Biochemist: The target is a bacterial glutaredoxin 2, with this sequence: MKILYFKNDTCSVCKAIFPKIGNIAKQYDVNLEVIDVVKNPEVAGQKLIFTVPTIVFLEKGIELKRFSRNFSILEVQDFIERYNKIMSK

The starting binder is a nanobody: DVQLQESGGGLVQAGGSLRLSCAASGSISSFTVMGWWRQAPGKEREFVARIIGRRITDLADSVKGRFTISIDSAENTLALQMNRLKPEDTAVYYCFAFNSSDYWGQGTQVTVSS

Structure prediction before any mutation:
Amino acid sequence: MKILYFKNDTCSVCKAIFPKIGNIAKQYDVNLEVIDVVKNPEVAGQKLIFTVPTIVFLEKGIELKRFSRNFSILEVQDFIERYNKIMSK
Amino acid sequence: DVQLQESGGGLVQAGGSLRLSCAASGSISSFTVMGWWRQAPGKEREFVARIIGRRITDLADSVKGRFTISIDSAENTLALQMNRLKPEDTAVYYCFAFNSSDYWGQGTQVTVSS
């Protein structure tokens, strides 16, 4: 499973969430890719990223889930834990 | 509130085939994972097959090459095609779905006689 984290440098919510998503990625051994939407407009366009922060989960290149607008880091962590439990064994 | 209902279980001789279906009350396109687990008498519930992101299939080693999992979006159902059935496949088969919550069906009995 891979996490794409879409942000920009002027987003205060993005700055607040970044260390938390970084800790979650380390805790669950999940690959984290950070994408600045201003510096990478083509990637943001291909993924239809309209707001930041946006978190996208991939499995083998297939989008499983995204979090944008009105989400908490606890919801993101809960999704990872439940997904990993389902995928165990 | 999603409800899952299995059908297609029954009694079959070894080497035979069955097709299980799972009907969902909500759209199956909303689930991150759908699948089948089974429980034999006196054993823990075990993984059989799943579809991840509606595209990635994963099967337990004991059923690879014999079972196929699929989604029918038009019928809003998850299916399990079970071929070359063995007595060891005898169990209650449960439909499972996941998004932000876990959903389980009531189960359908599959009995494979020798």

Where does it sit?

Structural biologist: Across a target strand carrying Glu59, Ile62 and Leu64, and a helix carrying Phe79, Arg82, Tyr83, Ile86 and Met87. The binder's CDR2 runs from the strand to the end of the helix, CDR1 touches both, and CDR3 lies against the helix. Numbering is sequential along each chain, with no antibody scheme. Every structure and binding outcome here is computed, and none is measured. Each mutant is compared with the baseline, the best design so far.

Biochemist: Take binder Phe96 to Tyr with Ser100 to Asn. Phe96 rests on target Ile86, and Ser100 has a backbone hydrogen bond with target Arg82. What is the impact on the bound state?

Structural biologist: It is predicted to be destabilised. Both contacts survive and Asn100 adds a hydrogen bond to target Lys65, but binder Val33 loses Ile86 and binder Ile52 loses Tyr83. The lost packing may outweigh the new bond, though I can't blame either substitution alone.

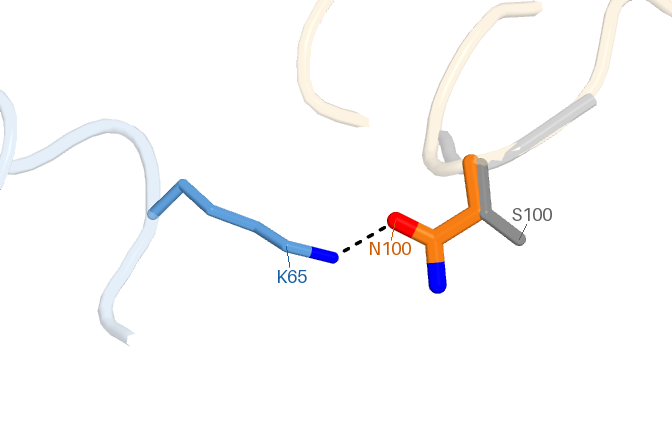
Ser100 to Asn near target Lys65, with the old side chain gray, the new one orange and the target blue, as in all the close-ups. In every panel, a dashed line is a polar contact in that particular model; a bond that most other predictions lack is treated as absent in the text.

Biochemist: Binder Arg50 hydrogen-bonds to the backbone of target Ile86 and Met87 and lies against Met87. What happens to binding with Arg50 to Ser?

Structural biologist: Predicted binding decreases, and the mutant has no reliable pose. Arginine can donate hydrogen bonds to the exposed carbonyls at a helix end, and serine is probably too short to reach them.

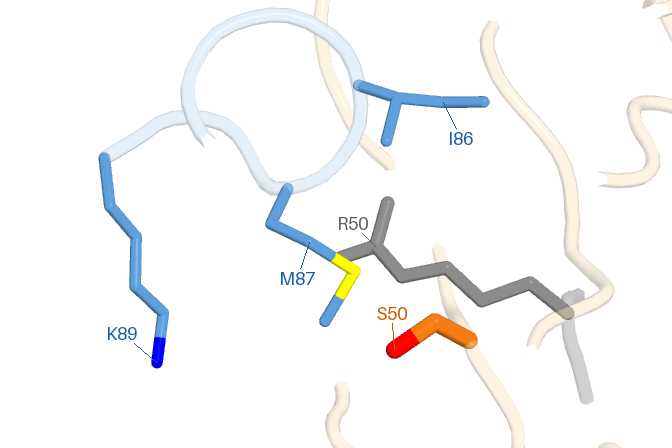
Arg50 to Ser, with target Ile86, Met87 and Lys89.

Biochemist: Try Arg50 to His at that helix end, plus Asn99 to Ile, where the asparagine has no steady contact. Is that a stronger binder?

Structural biologist: No, it is predicted to be weaker. His50 keeps the packing on Met87 without the backbone bonds, and Ile99 only grazes target Phe79. Contacts appear elsewhere, including a salt bridge from binder Asp58 to target Lys89, but they apparently don't compensate.

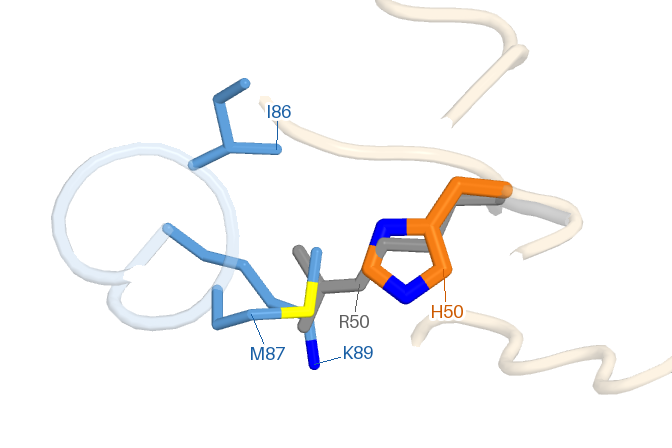
Arg50 to His, with target Ile86, Met87 and Lys89.

Biochemist: How does Ser100 to Thr look, given the serine's backbone bond with Arg82?

Structural biologist: Unremarkable, with predicted binding about the same. Threonine keeps that bond, and its extra methyl finds no new partner. We stay with serine.

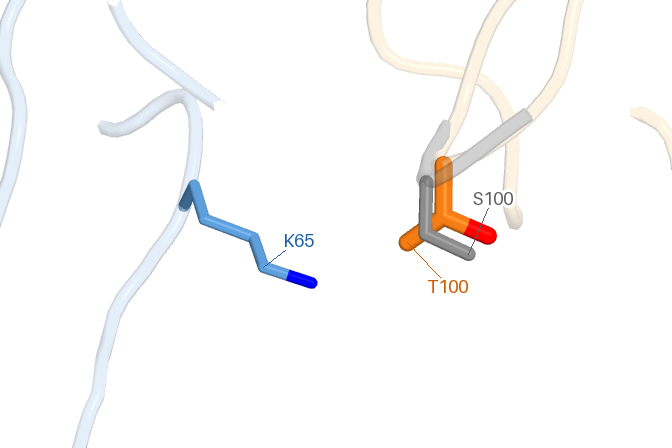
Ser100 to Thr, with target Lys65.

Biochemist: Binder Ser30, in CDR1, has no consistent contact with the target. Would you keep Ser30 to Asp or drop it?

Structural biologist: Either way, since computed binding hardly shifts. The aspartate makes no steady contact either, so its charge seems to have nothing to act on. The baseline stands.

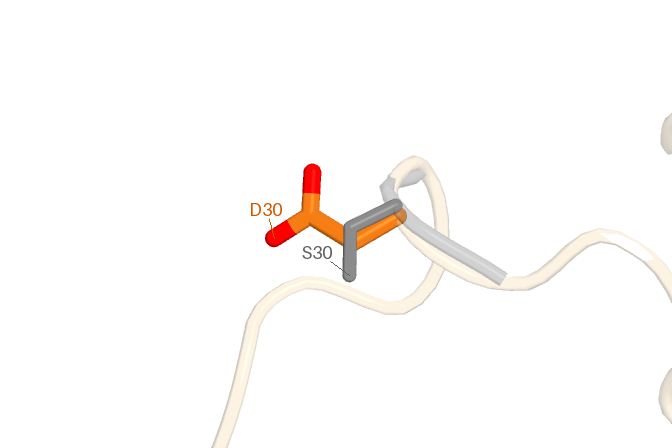
Ser30 to Asp, with no target residue near enough to draw.

Biochemist: Binder Ile56 lies against target Glu59, Lys60 and Ile62. How does Ile56 to Leu affect the bound state?

Structural biologist: It is essentially unaltered in the prediction. Leucine covers the same residues, so either aliphatic shape seems to serve. Binder Thr32 gains a hydrogen bond to the backbone of target Leu64, to no evident benefit, and Ile56 stays.

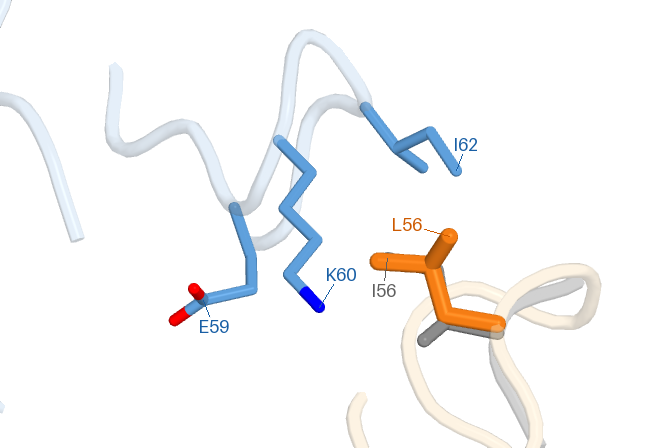
Ile56 to Leu, with target Glu59, Lys60 and Ile62.

Biochemist: Thr32 itself sits against target Leu64, Phe79 and Tyr83. What happens with Thr32 to Ile?

Structural biologist: Predicted binding increases, and this becomes the baseline. Ile32 contacts Leu64, Lys65 and Phe79, while binder Ile52 trades Tyr83 for Glu59. Isoleucine keeps threonine's beta branch but replaces the hydroxyl with hydrocarbon, which probably suits the greasy patch between strand and helix.

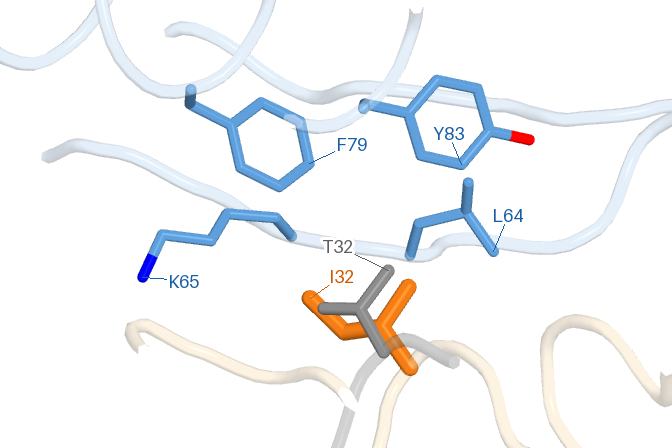
Thr32 to Ile, with target Leu64, Lys65, Phe79 and Tyr83.

Biochemist: Next is Val33 to Ile with Phe98 to Ile. Val33 now only brushes target Tyr83 and Ile86, while Phe98 nestles among Phe79, Arg82, Tyr83 and Ile86. Is this mutant stronger?

Structural biologist: No, it is predicted to be far weaker, with no trustworthy pose. I suspect isoleucine can't fill the space the flat ring occupies on the helix, but the extra bulk at 33 could contribute.

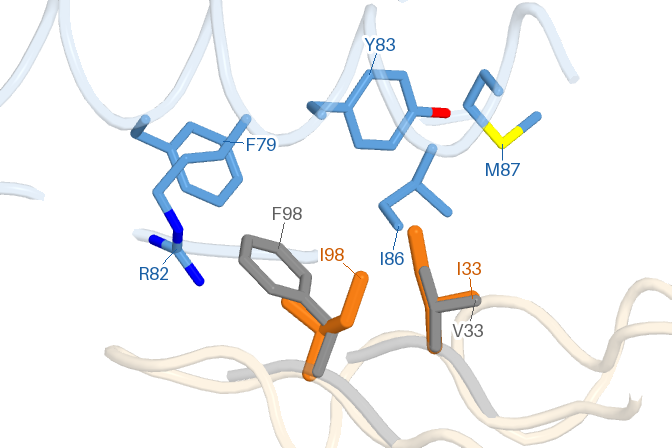
Phe98 to Ile and Val33 to Ile, with target Phe79, Arg82, Tyr83, Ile86 and Met87.

Biochemist: How about Phe98 to His in that same helix pocket, with Gly53 to Ala? The glycine is only just in contact with target Ile62 and Leu64.

Structural biologist: Poor, as modelled binding deteriorates. His98 holds Arg82 and Ile86 but loses Phe79 and Tyr83. Ala53 merely skims the strand, and binder Ile52 comes off Glu59 and Leu64. A smaller, more polar ring may fit the pocket badly, although the two effects aren't separable.

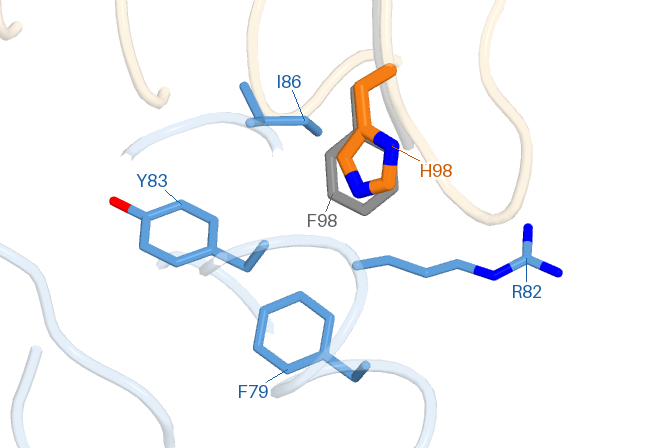
Phe98 to His, with target Phe79, Arg82, Tyr83 and Ile86.

Biochemist: Binder Arg55 leans on target Ile62, and Ile56 on Glu59, Lys60 and Ile62. Keep or drop Arg55 to Tyr with Ile56 to Arg?

Structural biologist: Drop it, because predicted binding suffers badly. Tyr55 still touches Ile62. Arg56 forms a salt bridge with Glu59, but gives up the isoleucine's packing and brings a positive charge close to Lys60. Ile52 again loses Glu59 and Leu64. Repulsion and lost packing plausibly cost more than the bridge returns.

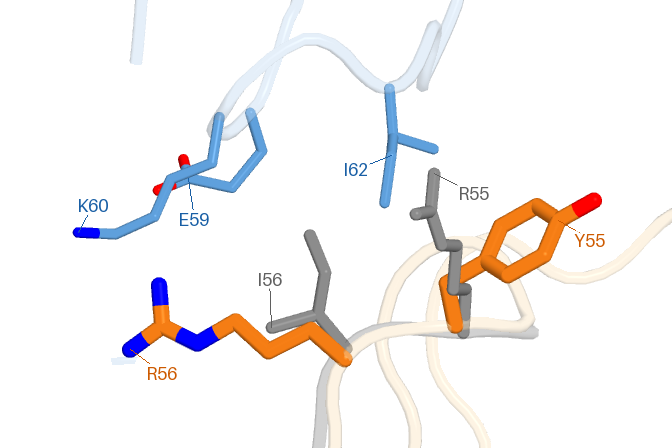
Ile56 to Arg and Arg55 to Tyr, with target Glu59, Lys60 and Ile62.

Biochemist: What does Phe98 to Leu with Ser100 to Ala do to the bound state? Those positions supply the helix packing and the backbone bond with Arg82.

Structural biologist: The prediction has it destabilised. Leu98 reaches Arg82 and Tyr83 but misses Phe79 and Ile86, and Ala100 has only a faint contact with Arg82. Hydrophobicity alone seems insufficient at 98, though the alanine may share the cost.

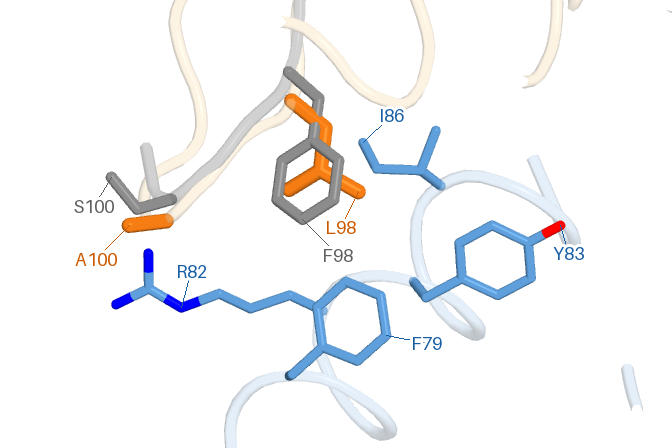
Phe98 to Leu and Ser100 to Ala, with target Phe79, Arg82, Tyr83 and Ile86.

Biochemist: Suppose I combine Arg50 to Lys, where arginine bonds to the helix end, with Phe98 to Ile, where the ring covers the helix face. What happens?

Structural biologist: Predicted binding falls sharply, and no dependable pose emerges. Lysine keeps the charge but lacks arginine's forked set of hydrogen-bond donors. With Phe98 also gone, I can't tell whether lysine alone would do.

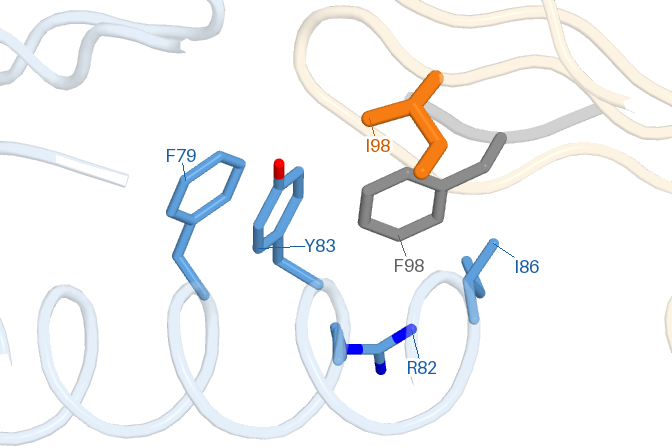
Phe98 to Ile, with target Phe79, Arg82, Tyr83 and Ile86.

Biochemist: Binder Ser101 just brushes target Arg82. Is the Ser101 to Tyr mutant stronger?

Structural biologist: No, it is computed to be about equivalent, so it isn't carried forward. The tyrosine also just brushes Arg82. Ser100 loses its backbone bond with Arg82, which suggests that bond is not essential.

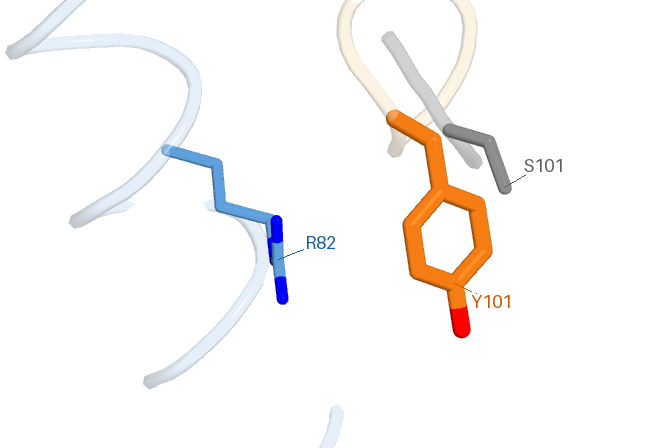
Ser101 to Tyr, with target Arg82.

Biochemist: How does Ile32 to Leu with Ser100 to Asn look? Ile32 touches Leu64, Lys65 and Phe79, and Ser100 has its backbone bond with Arg82.

Structural biologist: Poor, with binding expected to deteriorate. Leu32 retains Leu64 and Phe79 but loses Lys65, while Asn100 keeps the backbone bond and again hydrogen-bonds to Lys65. Leucine may fit less snugly, but both mutants containing Asn100 fare worse, so the asparagine could be responsible.

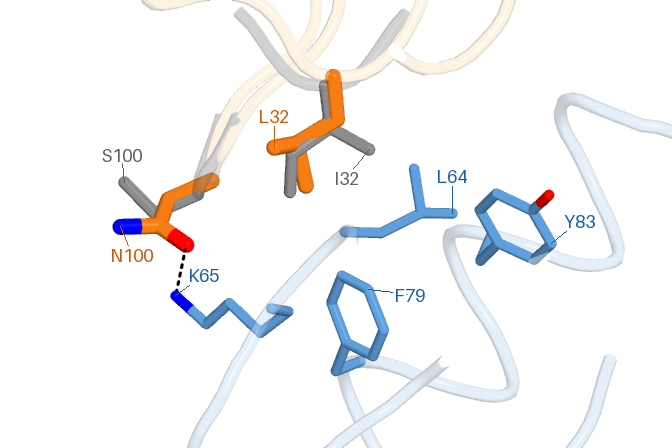
Ile32 to Leu and Ser100 to Asn, with target Leu64, Lys65, Phe79 and Tyr83.

Biochemist: Now Ser100 to Asp with Asp102 to Glu. The serine has that same backbone bond, and Asp102, which starts out salt-bridged to Arg82, only grazes Arg82 and Ile86 in this baseline. Keep or drop?

Structural biologist: Keep it, as predicted binding improves, and both substitutions enter the baseline. Asp100 retains the backbone bond and forms a salt bridge with target Lys65, while the longer Glu102 rests on Ile86. A carboxylate probably suits this basic surface better than asparagine's neutral amide, though either substitution may contribute.

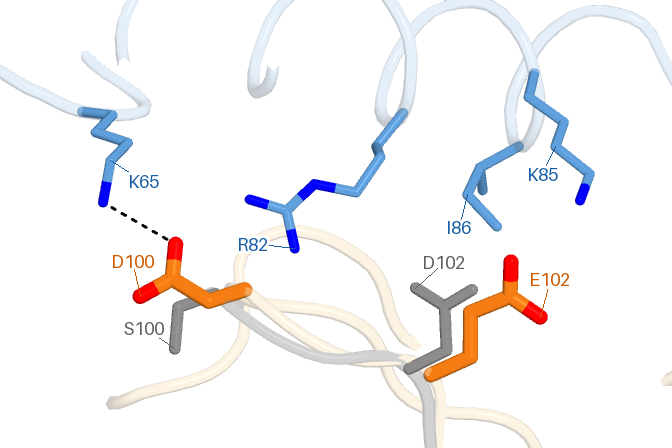
Ser100 to Asp and Asp102 to Glu, with target Lys65, Arg82, Lys85 and Ile86.

Biochemist: Gly53 hardly touches Ile62 and Leu64, and Asn99 has no steady partner. What is the impact of Gly53 to Arg with Asn99 to Asp on the bound state?

Structural biologist: It is predicted to be stabilised, and both go into the baseline. Arg53 lies along Ile62 and Leu64 and hydrogen-bonds to the backbone of target Glu63 and Leu64. Asp99 has no steady contact, yet Asp100 gains Phe79 packing and a salt bridge with Arg82, and Glu102 gains one with target Lys85. Ile32 loses Lys65, and Ile52 loses Leu64. Arg53 may anchor the strand while Asp99 helps indirectly, but neither is tried alone.

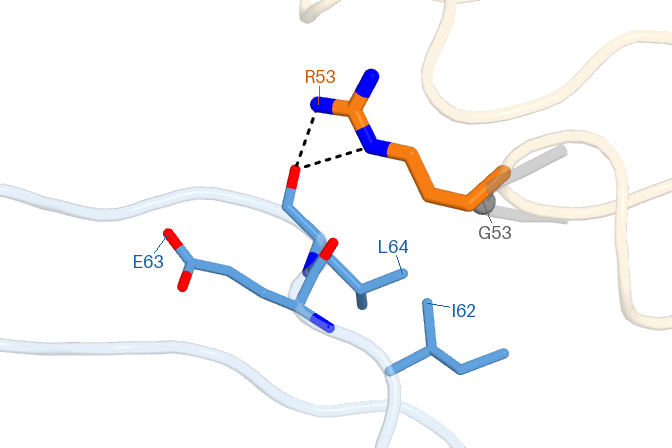
Gly53 to Arg, with target Ile62, Glu63 and Leu64.

Biochemist: With Arg53 on the strand and Phe98 in its helix pocket, what happens if I introduce Arg53 to Gln and Phe98 to Tyr?

Structural biologist: Modelled binding decreases. Gln53 preserves the strand packing and backbone bonds, but Tyr98 holds only Ile86. Asp100 loses Phe79 and its bridge to Arg82, and Glu102 loses Lys85. The losses cluster in CDR3, so I suspect the pocket accommodates the added hydroxyl poorly, without ruling out the glutamine.

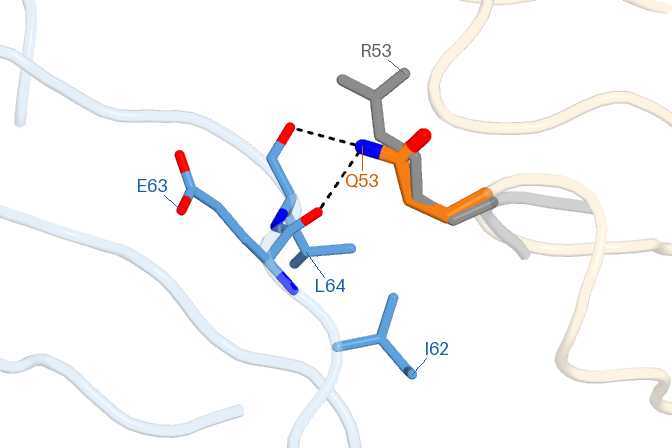
Arg53 to Gln, with target Ile62, Glu63 and Leu64.

Biochemist: Take Val33 to Tyr with Arg53 to Tyr. Val33 sits on Ile86, and Arg53 grips the strand from Ile62 to Leu64. Is that stronger?

Structural biologist: No, much weaker by prediction, and the binder shifts on the target. Tyr33 contacts Ile86 and Lys89 and bonds to the Lys89 backbone. Tyr53 meets Leu64, Phe79, Tyr83 and Ile86, without the strand hydrogen bonds. Ile32 moves from Leu64 and Phe79 to Ile86, and Ile56 leaves Ile62. The two rings seem to make their contacts by displacing a better arrangement.

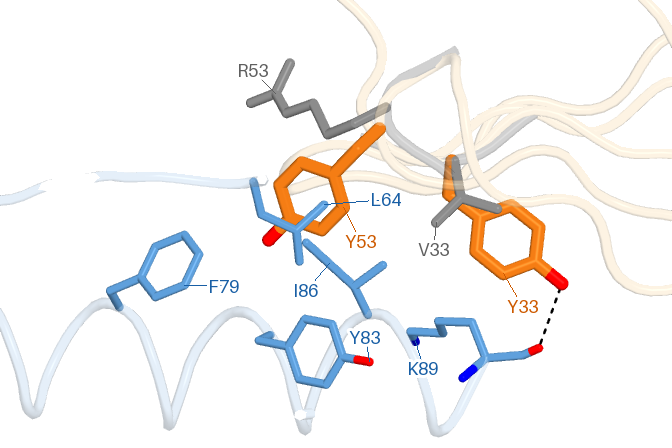
Arg53 to Tyr and Val33 to Tyr, with the old binder laid onto the new pose beside target Leu64, Phe79, Tyr83, Ile86 and Lys89.

Biochemist: How does Phe98 to Ile with Glu102 to Tyr look? Phe98 fills the helix pocket, and Glu102 pairs with Lys85 and rests on Ile86.

Structural biologist: Very poor. Predicted binding drops steeply and the pose is uncertain. Tyrosine can't form the salt bridge, but every mutant with Ile98 loses a reliable pose whatever accompanies it, so that substitution is the likelier cause.

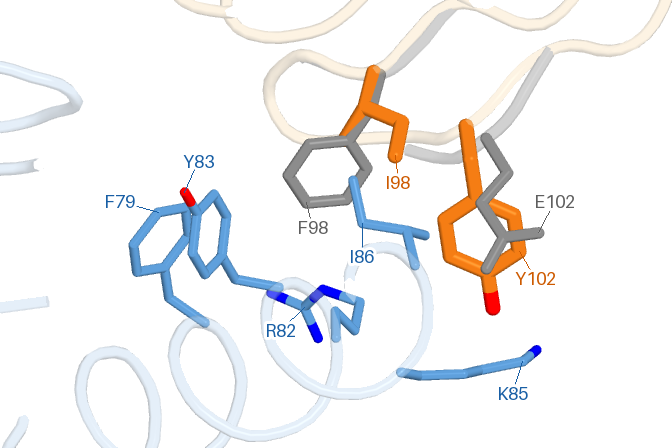
Phe98 to Ile and Glu102 to Tyr, laid onto the earlier design's pose with target Phe79, Arg82, Tyr83, Lys85 and Ile86.

Biochemist: Which design comes out best overall?

Structural biologist: The one carrying Thr32 to Ile, Gly53 to Arg, Asn99 to Asp, Ser100 to Asp and Asp102 to Glu. It is predicted to bind far better than the start, with a confidently modelled interface. Its sequence is: DVQLQESGGGLVQAGGSLRLSCAASGSISSFIVMGWWRQAPGKEREFVARIIRRRITDLADSVKGRFTISIDSAENTLALQMNRLKPEDTAVYYCFAFDDSEYWGQGTQVTVSS

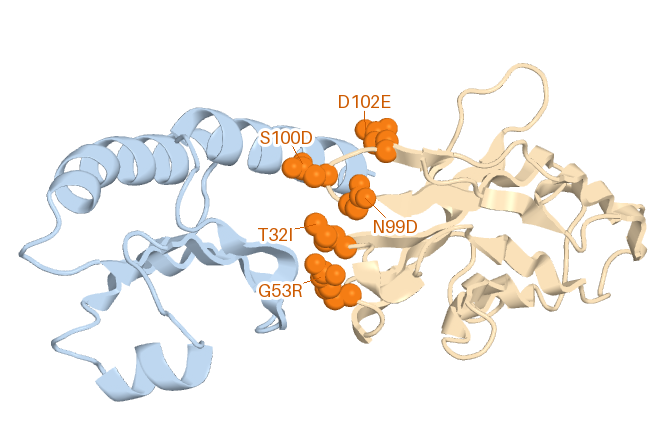
The whole final complex, with the target pale blue, the binder pale orange and the side chains that differ from the start as orange spheres.

Biochemist: So what does this target want from a binder?

Structural biologist: The predictions favor a hydrophobic centre, with binder Ile32 on target Leu64 and Phe79, Val33 and Phe96 on Ile86, and Phe98 among Phe79, Arg82, Tyr83 and Ile86. Every mutant replacing Phe98 fares worse, though each carries a second substitution.

On either side, they favor long hydrogen-bond donors that reach the target's backbone: Arg50 at the helix end and Arg53 along the strand, where glutamine makes similar bonds. Position 56 suits isoleucine or leucine. Acidic side chains match the basic rim, with Asp100 facing Lys65 and Arg82, Glu102 facing Lys85, and Asp58 facing Lys89.

The predictions argue against shortening Arg50, replacing Phe98, putting a positive charge beside target Lys60, or crowding 33 and 53 with tyrosines together. The substitutions tried at 30 and 101, which scarcely meet the target, make little predicted difference.